Antibody Fv variants against a HicB-like antitoxin domain protein

The binder covered an acidic surface of a bacterial HicB-like antitoxin domain-containing protein, made up of strands bearing hydrophobic side chains, the loops around them and a neighbouring helical stretch. All structures and binding effects described here were predicted by computation, and none was measured in a laboratory.

Target sequence: MRDLRQYPFEIHPLSDDDGGGYLISFPDFSECISDGETVEEAIQNGQDALAETIAALESIGQPVPEPGSGGDYSGKFIQRVPKSLHARLAARAKQEGVSMNSLVISFLSESLGKRETA

Starting Fv: VH: EVQLVESGGGLVKPGGSLRLSCAASGFFFPYHAMHWVRQTPEKRLEWVATIKLASGKKYFPDSVKGRFTISRDNAKNSLYLQMNSLRAEDTAVYYCARGGYTRDEFLTWVMDVWGQGTTVTVSS VL: DIVMTQTPLSLSVTPGQPASISCKSSQRLLSSKGDNRLNWYLQKPGQSPQLLIYYASNRDSGVPDRFSGSGSGTDFTLKISRVEAEDVGVYYCMQGLQTPLTFGGGTKVEIK

Binder residues carry H: for the heavy chain or L: for the light chain, and target residues have no prefix. Numbering is sequential along each chain and follows no antibody scheme. Each round was compared with the reference, the best design up to that point.

Round 1. In CDR-H1, H:tyrosine 31 was mutated to serine. The tyrosine had lain against Glu31, Cys32 and Ile33, hydrogen bonding to Thr53 and the Glu31 backbone. The variant was thought to be better able to bind the target and became the reference. The serine touched Ile33 and bonded to its backbone, while H:Phe28 reached Thr53 and H:His32 bonded to Glu31. A smaller residue probably let the loop settle closer.

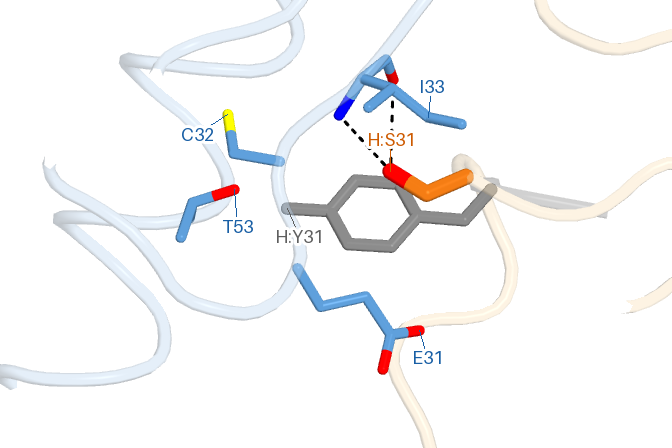
H:tyrosine 31 to serine, with the old side chain in gray, the new one in orange and target residues Glu31, Cys32, Ile33 and Thr53 in blue. Throughout, dashed lines are the polar contacts of just the one model drawn; only those that persist from model to model count as bonds in the text.

Round 2. In CDR-H2, H:alanine 54, which touched Asn45 and bonded through its backbone to Asp35, was mutated to asparagine. There was reason to expect weaker binding, and the alanine stayed. The asparagine added a hydrogen bond to Ser34, but H:His32 lost its bond to Glu31. The larger side chain may have shifted the fit.

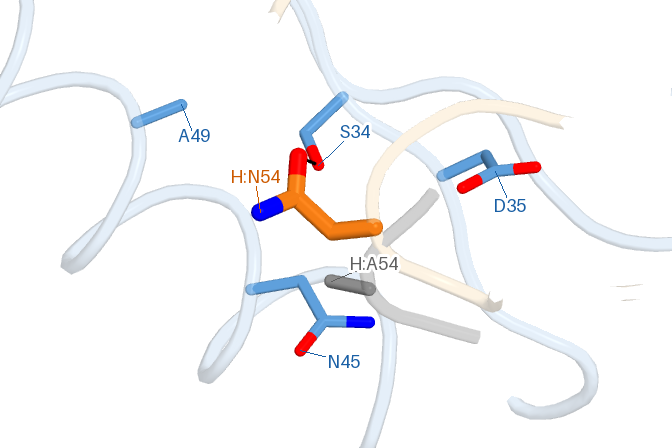
H:alanine 54 to asparagine, beside Ser34, Asp35 and Asn45.

Round 3. H:serine 31, which contacted Ile33, was mutated to tryptophan. The variant's predicted affinity decreased, and it was set aside. Tryptophan kept the bond to the Ile33 backbone and covered Glu31, Cys32 and Thr53 as well, but H:Phe28 and H:His32 lost their gains from round 1. Bulk here seemed to come at the neighbours' expense.

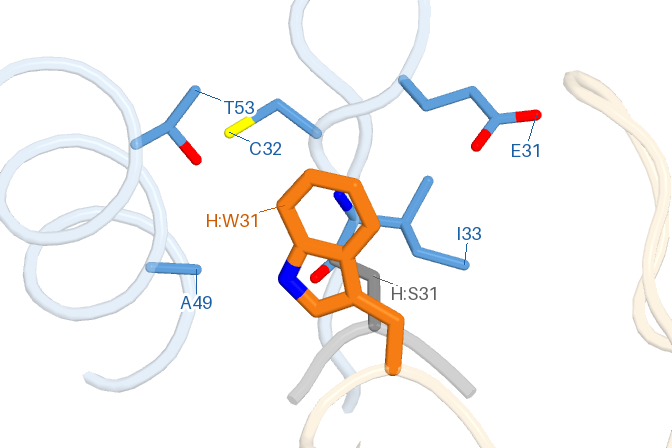
H:serine 31 to tryptophan, with Glu31, Cys32, Ile33 and Thr53.

Round 4. H:proline 30 to serine was combined with H:phenylalanine 106 to tyrosine in CDR-H3. The proline had grazed Glu52, and the phenylalanine had rested on Leu14, Leu23 and Ile33. Introducing the pair increased predicted affinity, and both were carried forward. H:Ser30 hydrogen bonded to Glu52, H:Tyr106 held the same hydrophobic patch, and H:Phe28 reached Leu57. The new bond may have helped, but neither mutation was tested alone.

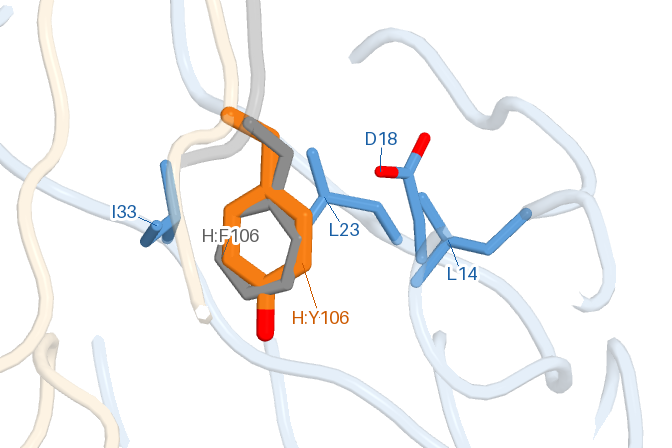
H:phenylalanine 106 to tyrosine near Leu14, Leu23 and Ile33, with the old binder laid onto the new pose.

Round 5. H:leucine 53, seated against strand residues Ile33 and Ser34, was mutated to histidine. This was thought to leave the binder far less able to bind, so the reference stood. Histidine touched the same residues, but H:Tyr106 lost Ile33. A flat, polar ring was probably a poor match for this aliphatic contact.

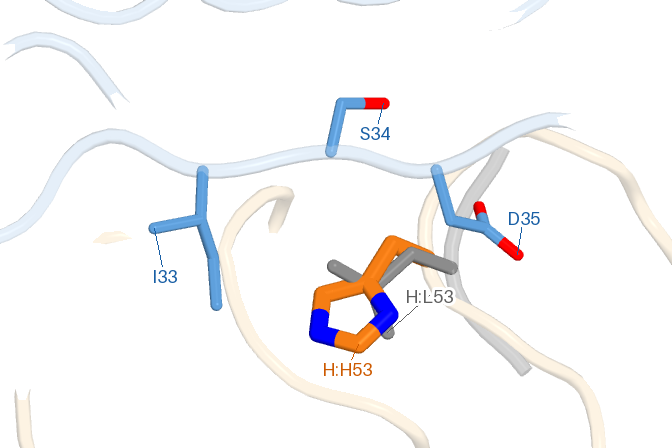
H:leucine 53 to histidine, beside Ile33, Ser34 and Asp35.

Round 6. H:arginine 103 to leucine was paired with H:tyrosine 106 to phenylalanine. The arginine had no lasting contact, while the tyrosine covered Leu14, Leu23 and Ile33. Binding was expected to be weaker, and neither mutation was kept. H:Leu103 only brushed Ser30, and H:Phe106 retained the patch. The contacts did not explain the decline or show which mutation caused it.

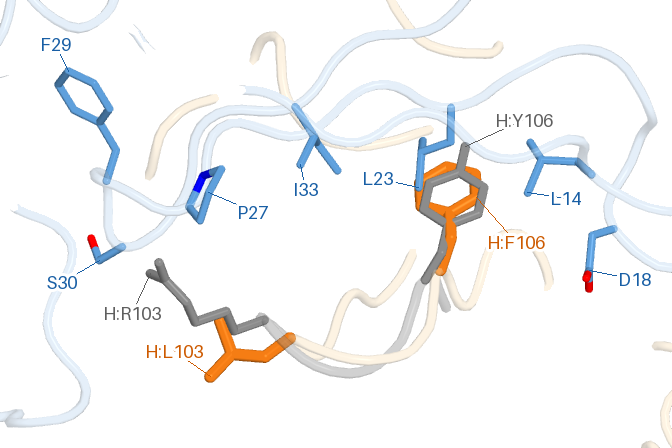
H:arginine 103 to leucine and H:tyrosine 106 to phenylalanine, with Leu14, Leu23, Ser30 and Ile33.

Round 7. In CDR-H3, H:tyrosine 101, which leaned on Ile33, was mutated to arginine. The variant's computed affinity decreased, and the tyrosine stayed. Arginine still touched Ile33 and formed a salt bridge with Glu31, but H:Phe28 lost Thr53 and Leu57, and H:Ser31 lost its bond to Ile33. The charge pair apparently did not repay the disturbance to CDR-H1.

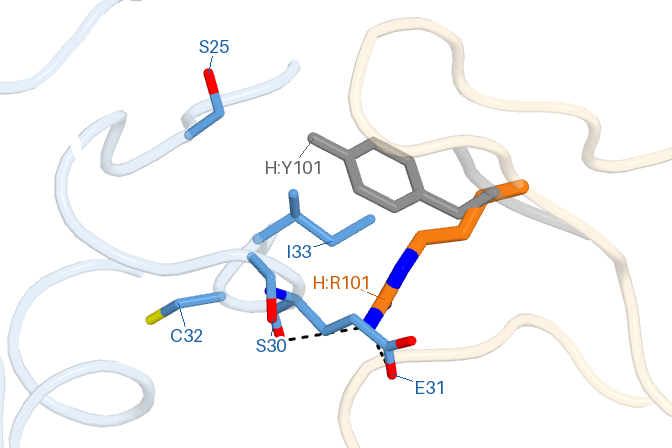
H:tyrosine 101 to arginine, near Glu31 and Ile33.

Round 8. H:leucine 53, in contact with Ile33 and Ser34, was mutated to alanine. Introducing alanine greatly decreased predicted affinity, and the leucine was retained. The complex could not be modelled reliably, so no new contacts could be assigned. A methyl group was presumably too small to replace the leucine's packing.

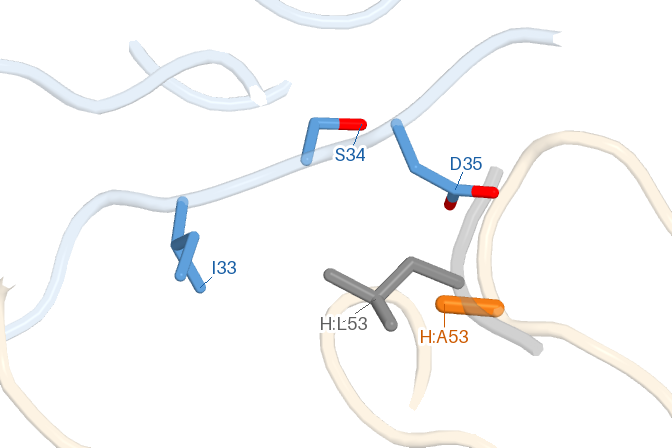
H:leucine 53 to alanine, with Ile33, Ser34 and Asp35.

Round 9. H:histidine 32 to tyrosine came with H:alanine 54 to serine. The histidine had touched and hydrogen bonded to Glu31, and the alanine had contacted Asp35 and Asn45. The variant was thought to bind about as well as the reference and did not replace it. Both positions kept their contacts and H:Ser54 added a bond to Ser34, while H:Tyr106 lost Ile33. As in round 2, bonding to Ser34 brought no evident benefit.

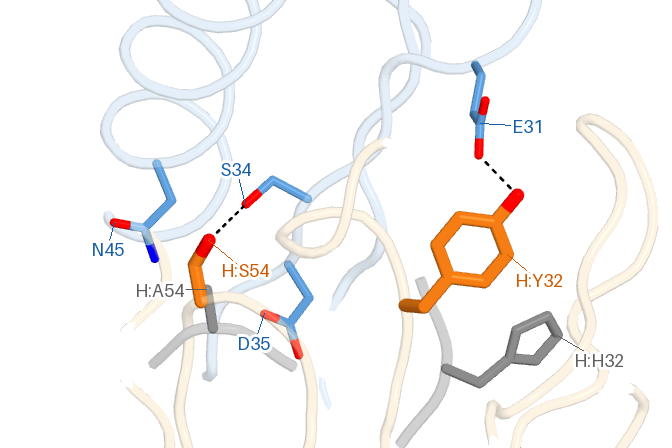
H:histidine 32 to tyrosine and H:alanine 54 to serine, with Glu31, Ser34, Asp35 and Asn45.

Round 10. H:histidine 32, the partner of Glu31, was mutated to tyrosine alone. There was reason to expect neither appreciably stronger nor weaker binding, and the histidine stayed. Tyrosine likewise lay against Glu31 and bonded to it, suggesting that either polar aromatic residue could serve.

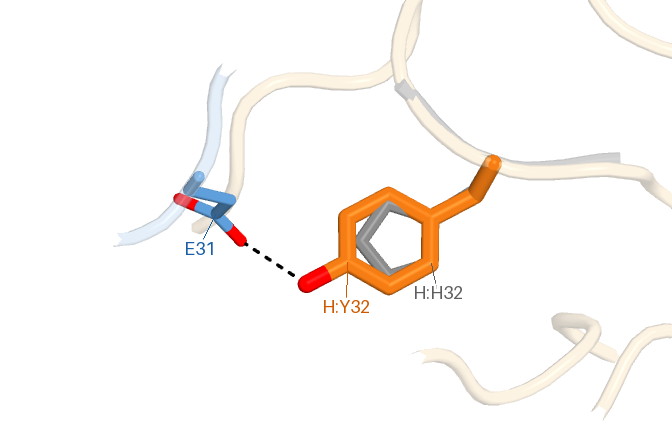
H:histidine 32 to tyrosine, beside Glu31.

Round 11. H:tyrosine 106, lying across Leu14, Leu23 and Ile33, was mutated to asparagine. The variant's modelled affinity decreased, and it was dropped. Asparagine touched Leu14 and Asp18 but no longer Leu23 or Ile33, probably because it was too short and polar to cover the patch.

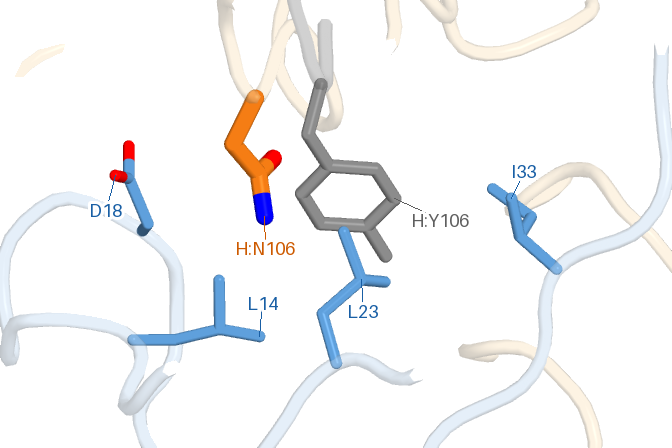
H:tyrosine 106 to asparagine, with Leu14, Asp18, Leu23 and Ile33.

Round 12. H:arginine 103, which lacked a stable target partner, was mutated to lysine. Introducing lysine left predicted affinity essentially unchanged, and the reference stood. The lysine merely skimmed Phe29, Ser30 and Asp72, consistent with a position on the rim of the interface.

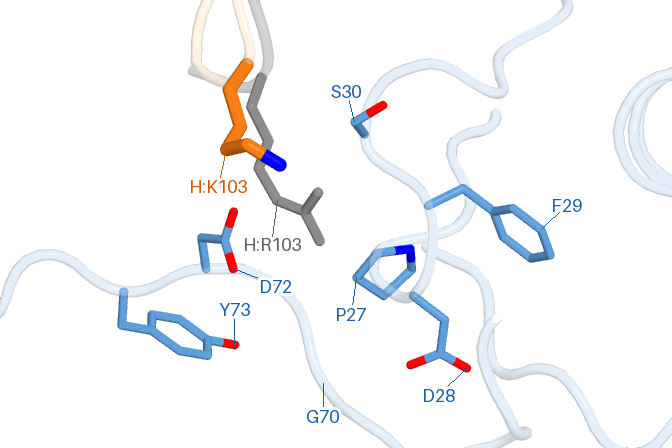
H:arginine 103 to lysine, near Phe29, Ser30 and Asp72.

Round 13. In CDR-H3, H:threonine 108, which scarcely reached Asp18, was mutated to leucine. The variant was thought to be better able to bind and became the reference. Leucine packed against Asp18, and H:Lys52 regained a salt bridge to Glu37 seen in the starting design. The longer side chain probably filled space beside the acidic loop.

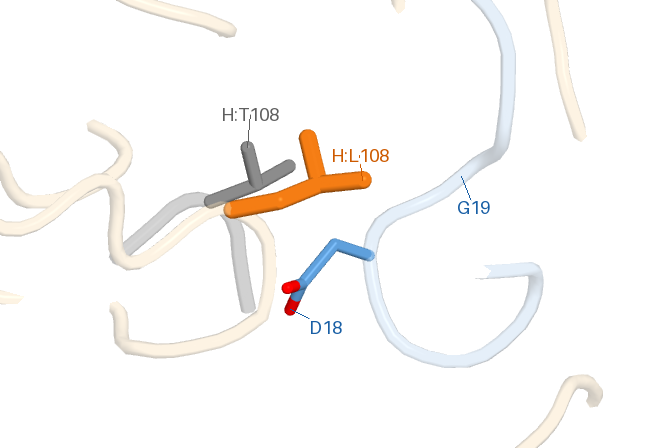
H:threonine 108 to leucine, beside Asp18 and Gly19.

Round 14. H:serine 31, which by then touched Glu31 and bonded to the Ile33 backbone, was mutated to asparagine. There was reason to expect weaker binding, so the serine stayed. Asparagine bonded to the Glu31 backbone instead, perhaps because it was too long to sit as serine did against the strand.

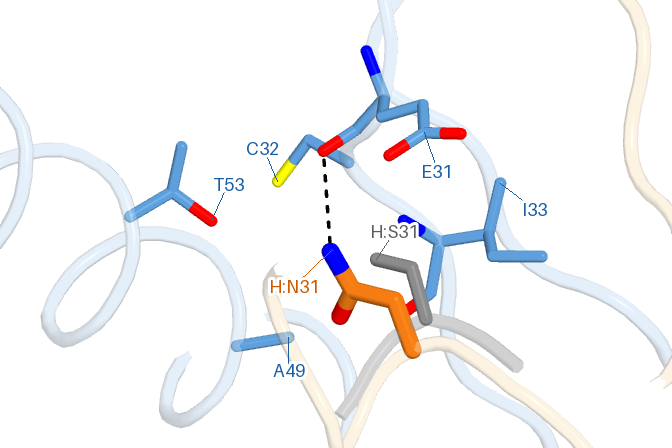
H:serine 31 to asparagine, with Glu31, Cys32 and Ile33.

Round 15. In CDR-H2, H:lysine 57, in marginal contact with Gly19 and Glu37, was mutated to tyrosine. The variant's predicted affinity was roughly maintained, and it was not adopted. Tyrosine only grazed Glu37, suggesting a peripheral position. H:Lys52 lost its salt bridge to Asp35 without apparent cost.

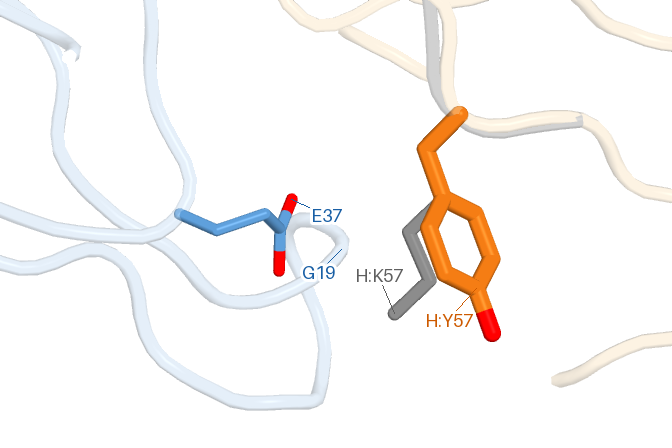
H:lysine 57 to tyrosine, near Gly19 and Glu37.

Round 16. H:serine 31 to valine was combined with H:lysine 52 to asparagine. The serine had contacted Glu31 and Ile33. The lysine had formed salt bridges with Asp35 and Glu37 and bonded to the backbones of Gly19 and Gly20. Introducing both sharply decreased predicted affinity, and neither was kept. H:Val31 touched Ile33 without a hydrogen bond, H:Asn52 bonded only to Asp35, and H:Phe28 lost Glu31, Thr53 and Leu57. Losing the lysine's network plausibly mattered, although its effect could not be separated from the valine's.

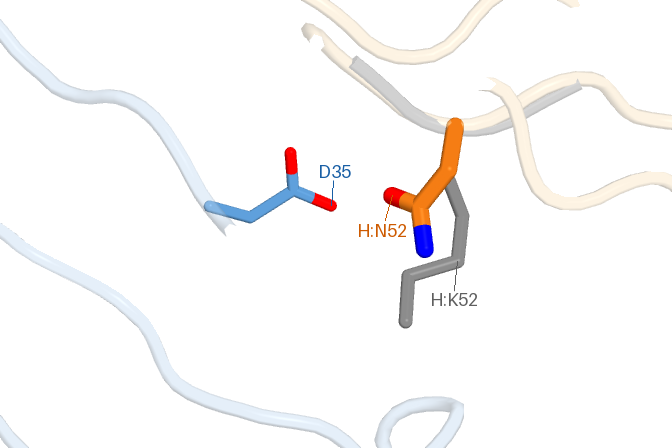
H:lysine 52 to asparagine beside Asp35, with the old binder laid onto the new pose.

The best design was the round 13 variant, which was predicted to bind far better than the start. It carried H:proline 30 to serine, H:tyrosine 31 to serine, H:phenylalanine 106 to tyrosine and H:threonine 108 to leucine.

Final Fv: VH: EVQLVESGGGLVKPGGSLRLSCAASGFFFSSHAMHWVRQTPEKRLEWVATIKLASGKKYFPDSVKGRFTISRDNAKNSLYLQMNSLRAEDTAVYYCARGGYTRDEYLLWVMDVWGQGTTVTVSS VL: DIVMTQTPLSLSVTPGQPASISCKSSQRLLSSKGDNRLNWYLQKPGQSPQLLIYYASNRDSGVPDRFSGSGSGTDFTLKISRVEAEDVGVYYCMQGLQTPLTFGGGTKVEIK

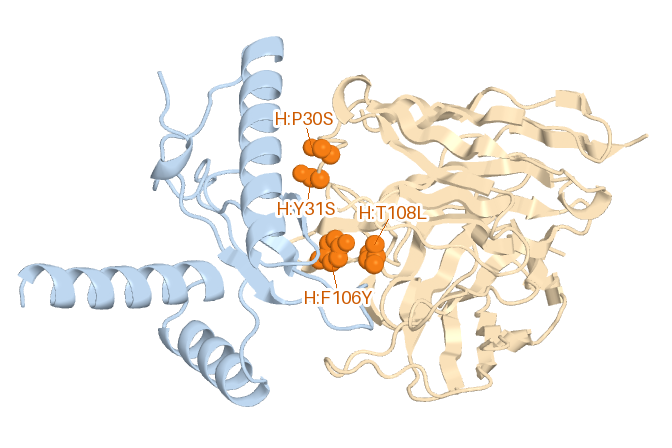
The final complex, with the target in pale blue, the binder in pale orange and side chains that differ from the start as orange spheres.

Overall, the predictions favored hydrophobic cover around Ile33, with leucine at H:53 and tyrosines at H:101 and H:106, the latter also spanning Leu14 and Leu23. They favored a small serine at H:31 bonding to the strand backbone, with H:Phe28 against the helix, and leucine at H:108 beside Asp18. Serine at H:30 was supported only as part of a pair.

In the final model, the acidic residues were met by H:Lys52 and H:Ser55 around Asp35, and by L:Ser32, L:Lys33 and L:Arg37 around Asp17 and Asp18, though none of these was tested alone. Tyrosine at H:32 or H:57 and lysine at H:103 were tolerated, as serine at H:54 appeared to be. The predictions disfavored histidine or alanine at H:53 strongly, and also larger residues at H:31, asparagine at H:54 or H:106, and arginine at H:101, even where these added a polar contact.